# Substitutions in a minibinder against glycine cleavage system protein H

The target is glycine cleavage system protein H from a Desulfobacterales bacterium: MYKESSYTGGSLMRFGRVEIKEDLSYTRDHFWLKGGNDAFILGWTDYMQHTVGEIMYVELIPPGTRLKKGDEFGTIETGKWVGKLHSPVSGRVSEVNQEVLANPGLVCEAPYYDGWFIKLTDINEKGPFLTPEEYLDYLRSQEGFYPE

The starting design is a 73-residue helical minibinder: SAAARYKRAKPLIVAAVTKFLAARRAGPVSEEDRREIIGMAQGAIRYIKENVDERKFASGLKQLDFIIRRLRQ

Backbone model:
Amino acid sequence: MYKESSYTGGSLMRFGRVEIKEDLSYTRDHFWLKGGNDAFILGWTDYMQHTVGEIMYVELIPPGTRLKKGDEFGTIETGKWVGKLHSPVSGRVSEVNQEVLANPGLVCEAPYYDGWFIKLTDINEKGPFLTPEEYLDYLRSQEGFYPE
Amino acid sequence: SAAARYKRAKPLIVAAVTKFLAARRAGPVSEEDRREIIGMAQGAIRYIKENVDERKFASGLKQLDFIIRRLRQ
């Protein structure tokens, strides 16, 4: 009999339909970050893409732009909503995901993989970040007393 | 090569979308810009359908189609 283990599904945690990838850091604004202290890859979580629906357009600032924490680095447009993307860190944009610009559906289809937005280097202000478990707890607190 | 064709498809989509979004931000889109942007979008669609597996650009093709329809209204 094979053993169902948390780490077979445990590289991903779940909150209802929402997946949480265990190898990432998270923010309360529903970004994930991958990397060390001096460079990050930045994307939206699976929670965020469920919330906004089908993405029509993604616009991102060009490589080389320096951001302060809280600065706008992009815009998402859906059929129902237009939102701004604000950086959770201070740093320099070293790369913009051309695949997402050409195929915005990747943000929804593969938020933790091909659906990333930007890479940042020269990091000099960051956090606080949540662990995957803390992010799960945060999502639970947002749902409160409502069923999932 | 197949790799070169895939590499060339992405910037064609991005250029059309970028031009459209910039023109929309500037105000009412001029007739000259409409023709240029529609031409860019149609060229990108044609290149993709003729040179690459269009399934790899499904959402990009939807963007281009939406731009063309929006600008012809």

The site on the target includes strand residues M56, Y57, E59 and E77, loop residues E54 and N103, and a helical stretch running from Q98 to L106. It mixes nonpolar surface with acidic side chains, and the binder meets it with helices 1 and 3.

Every structure and outcome here is a computer prediction, and none is a measurement. Each variant is made from, and compared with, the template, meaning the best design so far. Substitution positions always refer to the binder.

## 1. F to V at position 20

The binder's F20, in helix 1, rests against the target's Y57. How does valine here affect the favourability of binding?

Prediction: It drops sharply, and the model finds no convincing way to dock the variant. Valine is probably too short to cover the tyrosine ring, and it favours a helix less. F20 stays.

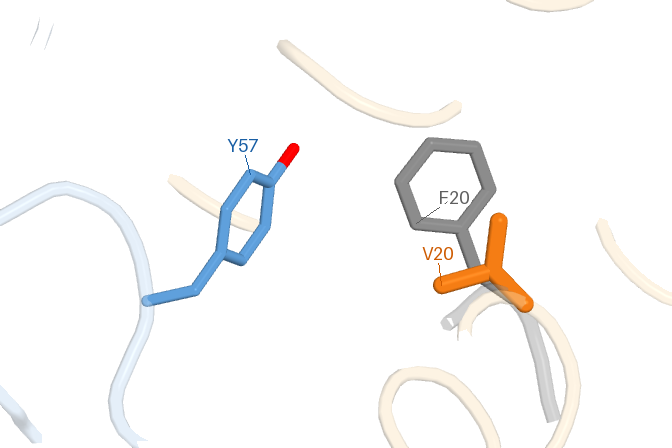
F to V at position 20 near the target's Y57, with the variant laid onto the template's pose, the old side chain in gray, the new one in orange and target residues in blue. Each close-up shows one of several predicted models, with close polar atoms joined by dashes; the text counts only contacts that most of the models share.

## 2. R to Q at position 24 and K to R at position 56

In helix 1, R24 forms a salt bridge with the target's E77. In helix 3, the backbone of K56 hydrogen-bonds to the target's N103. Does this pair of substitutions leave binding unchanged?

Prediction: No, binding falls steeply, with no reliable placement on the target. Neutral glutamine cannot make a salt bridge, which may be the cause, but the two effects cannot be separated. Neither substitution is kept.

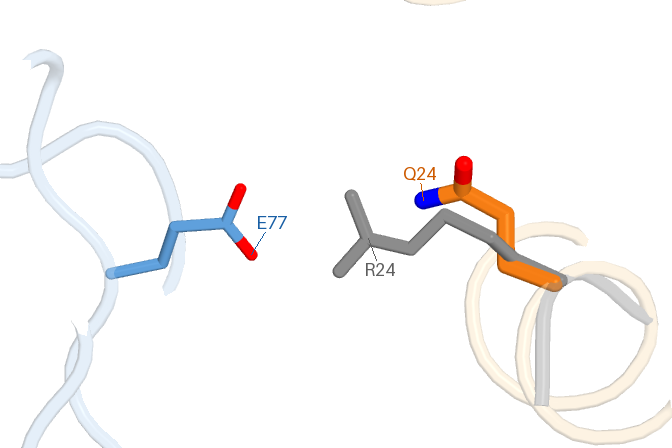
R to Q at position 24 near the target's E77, with the variant laid onto the template's pose.

## 3. Q to E at position 63 and F to I at position 66

Both positions lie in helix 3. Q63 touches the target's M56, Y57 and P104, while F66 lies against M56 and Y57. True or false: these substitutions would boost affinity.

Prediction: False; affinity is far lower, and the binder's position becomes uncertain. Glutamate may be costly to bury against nonpolar groups, and isoleucine reshapes the neighbouring surface, so either could contribute. The template stands.

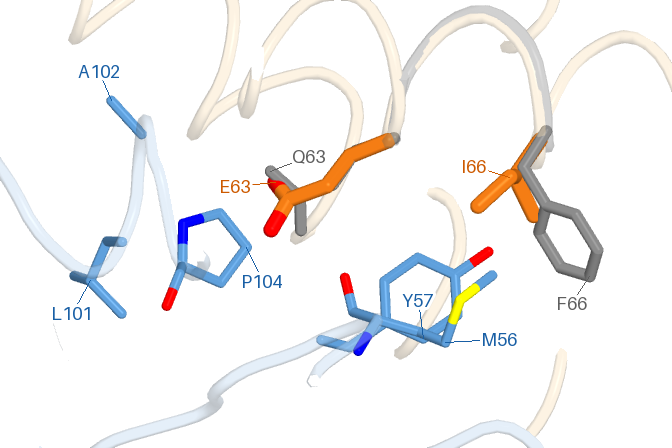
Q to E at position 63 and F to I at position 66, laid onto the template's pose beside the target's M56, Y57, L101, A102 and P104.

## 4. L to F at position 21

L21, in helix 1, sits against the target's Y57 and E59. Does the phenylalanine variant bind less well than the template?

Prediction: No, about as well. The ring additionally reaches the target's V58 and L101. The binder's R24 trades E77 for a salt bridge with E59 and a hydrogen bond to Y57, its Q63 bonds to the backbone of V58, and its I67 leaves Y57. Gains and losses seem to cancel, and L21 is retained.

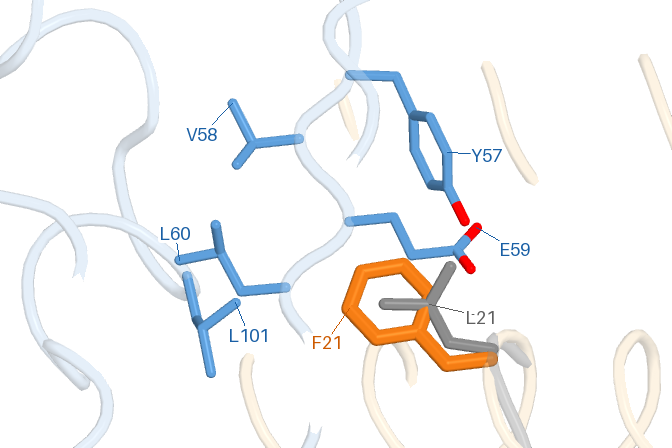
L to F at position 21 among the target's Y57, V58, E59, L60 and L101, with the old binder laid onto the new pose.

## 5. Q to L at position 63 and F to H at position 66

Q63 and F66 both meet the target's M56 and Y57, and Q63 also reaches P104. What do leucine and histidine do to the favourability of binding?

Prediction: It goes down a long way, and no trustworthy complex emerges. Leucine removes a polar amide while histidine makes a nonpolar contact more polar, and it is unclear which matters more. Both are discarded.

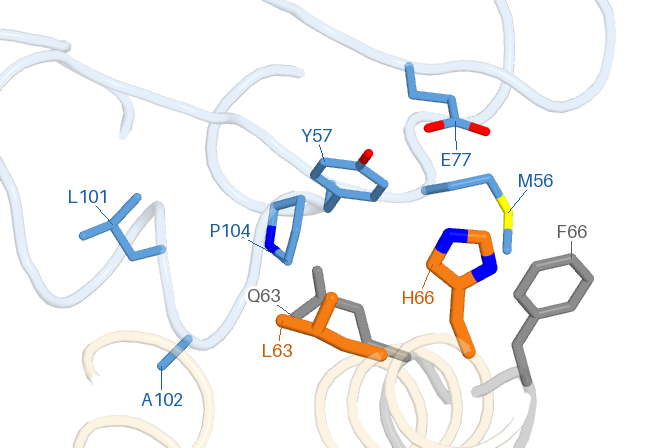
Q to L at position 63 and F to H at position 66, with the target's M56, Y57, E77, L101, A102 and P104.

## 6. K to M at position 10 and F to D at position 66

K10, in helix 1, lies against the target's E99 and A102 and forms a salt bridge with E99. F66 covers part of the target's M56 and Y57. Is binding the same after both substitutions?

Prediction: No, it rises greatly. M10 keeps the packing against E99 and A102, and the binder's Y6 now hydrogen-bonds to E99. D66 gives up the ring's packing for a hydrogen bond to Y57. A nonpolar side chain may suit the surface near A102, and a carboxylate may suit the tyrosine's hydroxyl, but neither can be credited alone. This variant becomes the template.

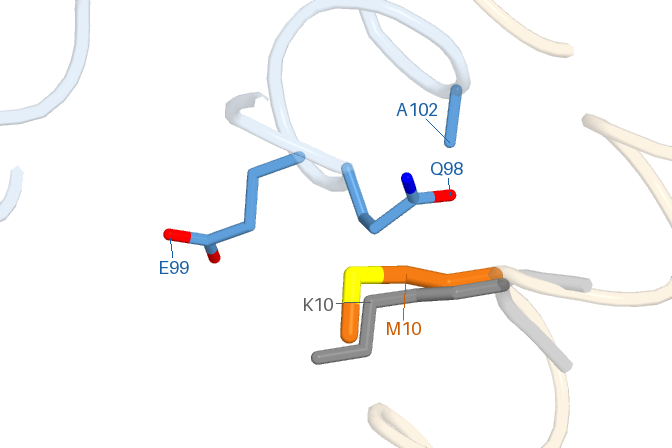
K to M at position 10 beside the target's Q98, E99 and A102.

## 7. F to L at position 57

The binder's F57, in helix 3, only grazes the target's N103. True or false: leucine here would raise affinity.

Prediction: True, affinity goes up. L57 settles against N103, perhaps because a smaller, branched side chain fits beside this loop more easily than a rigid ring. The substitution joins the template.

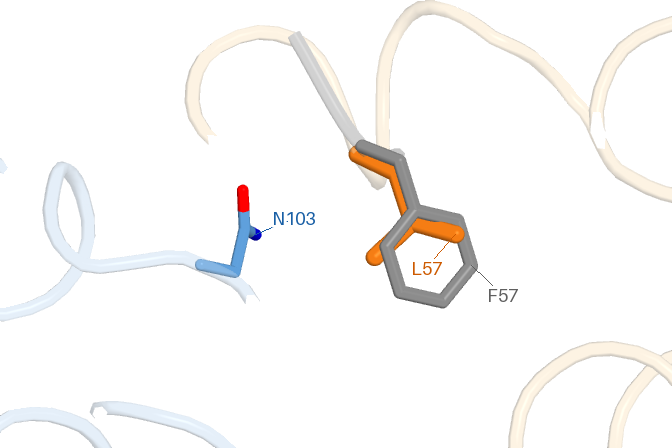
F to L at position 57 next to the target's N103.

## 8. L to M at position 57

The binder's L57 now rests on the target's N103. Does the methionine variant bind more weakly than the template?

Prediction: No, the two are about level. M57 hardly reaches N103, and the binder's S59 loses its backbone hydrogen bond to that residue, but its Y6 gains a bond there, which may compensate. L57 remains.

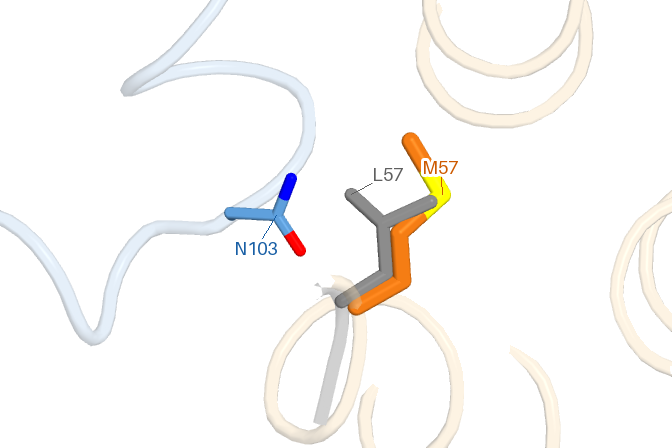
L to M at position 57 next to the target's N103.

## 9. Q to I at position 63

In the current template, Q63 lies against the target's Y57 and P104 and hydrogen-bonds to the backbone of A102. How does isoleucine affect the favourability of binding?

Prediction: It goes down. I63 touches M56, Y57 and P104 but cannot make the hydrogen bond, and the binder's S59 slips off P104. This pocket seems to favour a neutral amide able to satisfy the target's backbone, which would also fit the earlier glutamate and leucine variants. Q63 is kept.

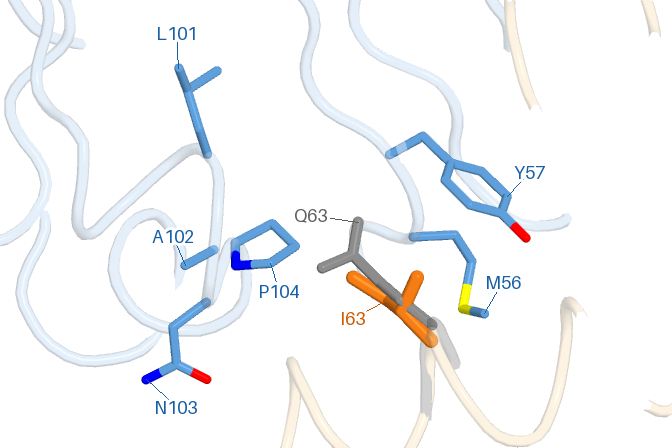
Q to I at position 63 among the target's M56, Y57, L101, A102, N103 and P104.

## 10. R to P at position 24

R24 pairs with the target's E77 in a salt bridge. Does proline leave binding unchanged?

Prediction: No, binding weakens. P24 makes no lasting contact with the target. The lost charge is a likely cause, and proline may also distort helix 1 because it lacks a backbone NH. The template keeps R24.

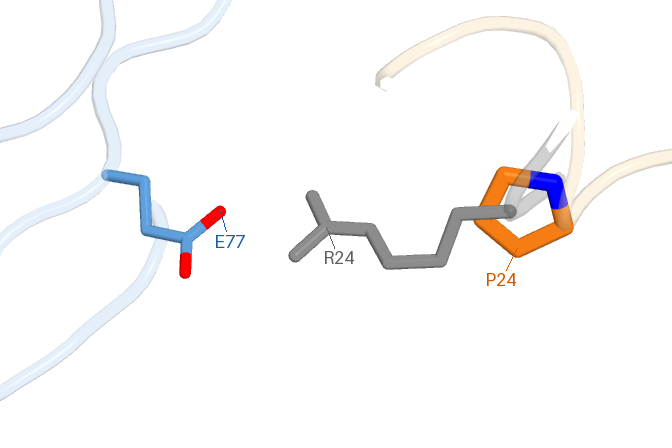
R to P at position 24 near the target's E77.

## 11. L to F at position 21

L21 still touches the target's Y57 and E59, but the template now carries M10, L57 and D66. True or false: phenylalanine would boost affinity in this setting.

Prediction: False; affinity falls a great deal. F21 touches the same target residues as leucine, while the binder's F20 loses its hold on Y57. The added ring may crowd its neighbour out. The same substitution is neutral in variant 4, so its effect apparently depends on the rest of the binder. It is not carried forward.

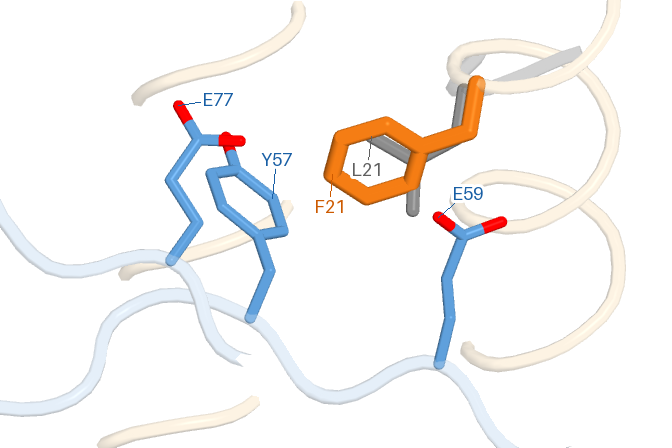
L to F at position 21 with the target's Y57, E59 and E77.

## 12. M to V at position 10

M10 lies against the target's E99 and A102. Does the valine variant bind less well than the template?

Prediction: No, it binds better. V10 keeps those contacts and adds the target's Q98. A compact side chain may nestle against this helix with less flexibility to lose than methionine or lysine. V10 enters the template.

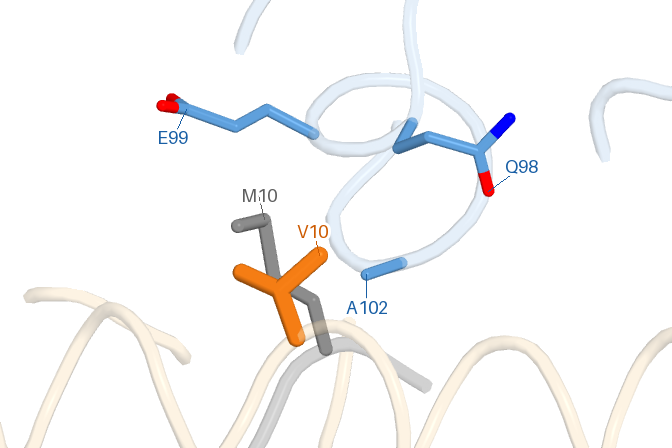
M to V at position 10 beside the target's Q98, E99 and A102.

## 13. V to H at position 14

V14, in helix 1, meets the target's L101 and A102. What happens to the favourability of binding with histidine here?

Prediction: It declines. H14 hydrogen-bonds to Q98 and still touches L101, but it loses A102, and the binder's S59 loses its backbone bond to the target's N103. A larger, polar ring probably fits this nonpolar patch poorly, despite the new bond. V14 stays.

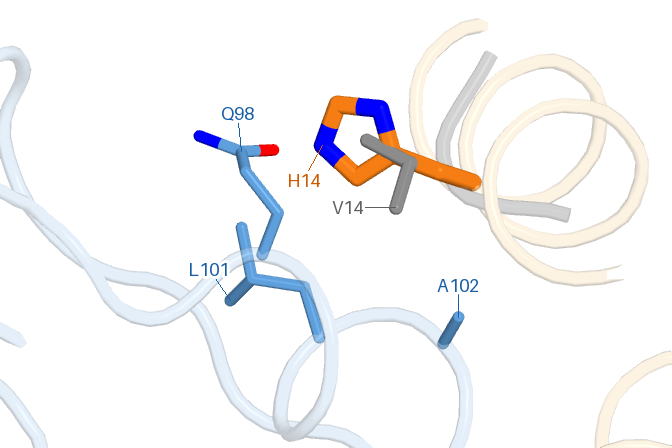
V to H at position 14 with the target's Q98, L101 and A102.

## 14. R to L at position 24 and Q to L at position 63

R24 bridges to the target's E77. Q63 lies against Y57 and P104, with its hydrogen bond now going to the backbone of the target's L101. Do two leucines leave binding as it is?

Prediction: No, binding is much weaker, and the model cannot place the binder with confidence. Polar anchors disappear from both helices, in keeping with variants 9 and 10, although the share of each is unknown. Neither leucine is adopted.

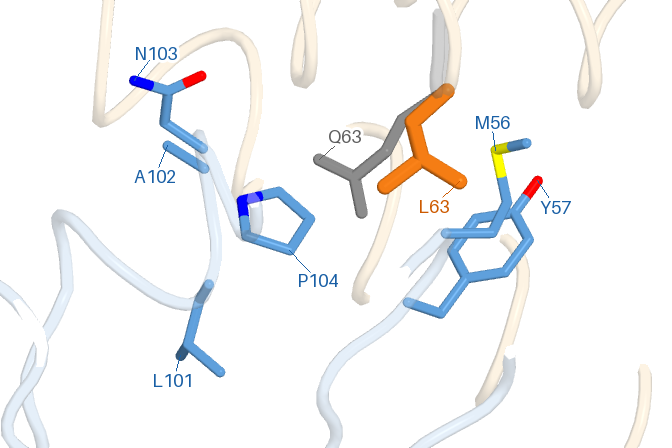
Q to L at position 63, laid onto the template's pose among the target's M56, Y57, L101, A102, N103 and P104.

## 15. S to T at position 59

The binder's S59, in helix 3, hydrogen-bonds to the target's N103 and the backbone of G105, and it touches P104. True or false: threonine would increase affinity.

Prediction: False; affinity stays about level. T59 preserves the hydrogen bonds and leans on G105 instead of P104. The shared hydroxyl probably does the work, with the extra methyl adding little. The template retains S59.

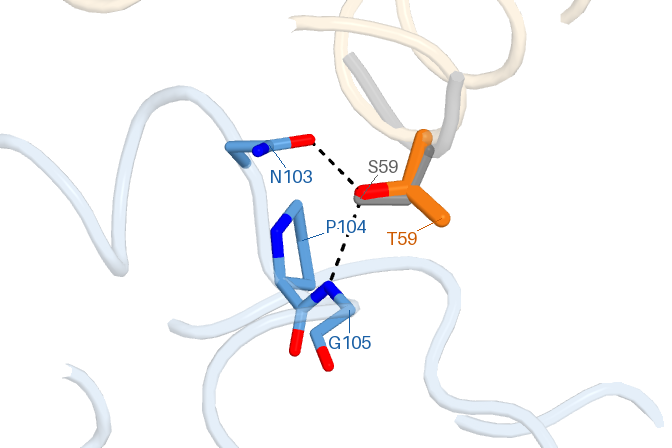
S to T at position 59 beside the target's N103, P104 and G105.

## 16. R to K at position 70

R70, in helix 3, forms a salt bridge with the target's E77 in the current template. Does the lysine variant bind less well?

Prediction: No, roughly as well. K70 loses the bridge and only brushes the target's Y57, while the binder's D66 gains contact with M56. The bridge may be dispensable because R24 also pairs with E77. R70 stays.

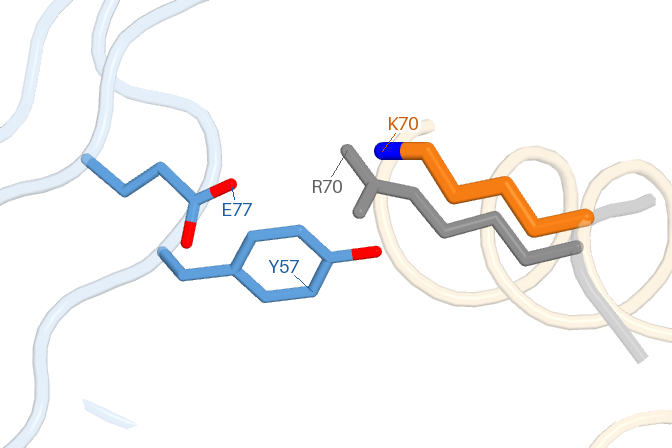
R to K at position 70 with the target's Y57 and E77.

## The best design and what the target favours

The best design is variant 12: SAAARYKRAVPLIVAAVTKFLAARRAGPVSEEDRREIIGMAQGAIRYIKENVDERKLASGLKQLDDIIRRLRQ

It differs from the start by K to V at position 10, F to L at position 57 and F to D at position 66. It is predicted to bind far better than the starting design, with a confidently modelled interface.

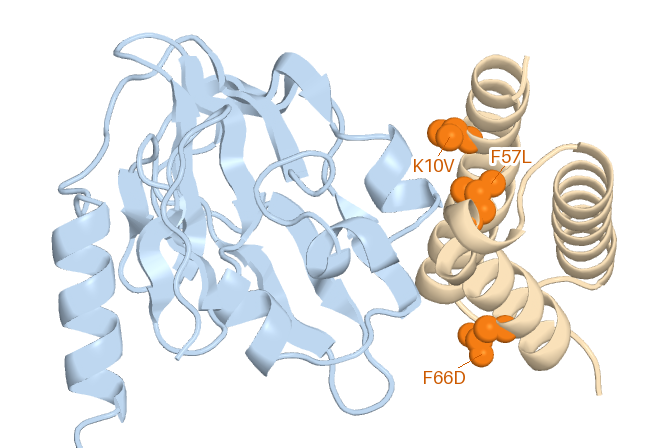
The whole final complex, with the target in pale blue, the binder in pale orange and the side chains that differ from the start as orange spheres.

The predictions favour a snug cover around the target's Y57, supplied by the binder's V17, F20, L21, Q63 and I67. Position 20 prefers its large ring to valine, whereas a ring at position 21 is neutral at best. D66 adds a hydrogen bond to Y57, though its benefit is seen only together with a substitution at position 10.

Along the target's Q98 to A102, compact nonpolar side chains fare best, with valine at binder positions 10 and 14. Beside the target's N103, binder position 57 favours leucine over phenylalanine and tolerates methionine, while position 59 accepts either serine or threonine.

The favoured polar anchors are the binder's Q63, which reaches the target's backbone, and R24, which pairs with E77. The binder's R25 and K62 also meet the target's acidic E59 and E54, though neither is varied here, and position 70 accepts lysine as well as arginine. The predictions argue against replacing Q63 with a nonpolar residue, giving up R24, shrinking F20, or placing a bulky polar ring at position 14.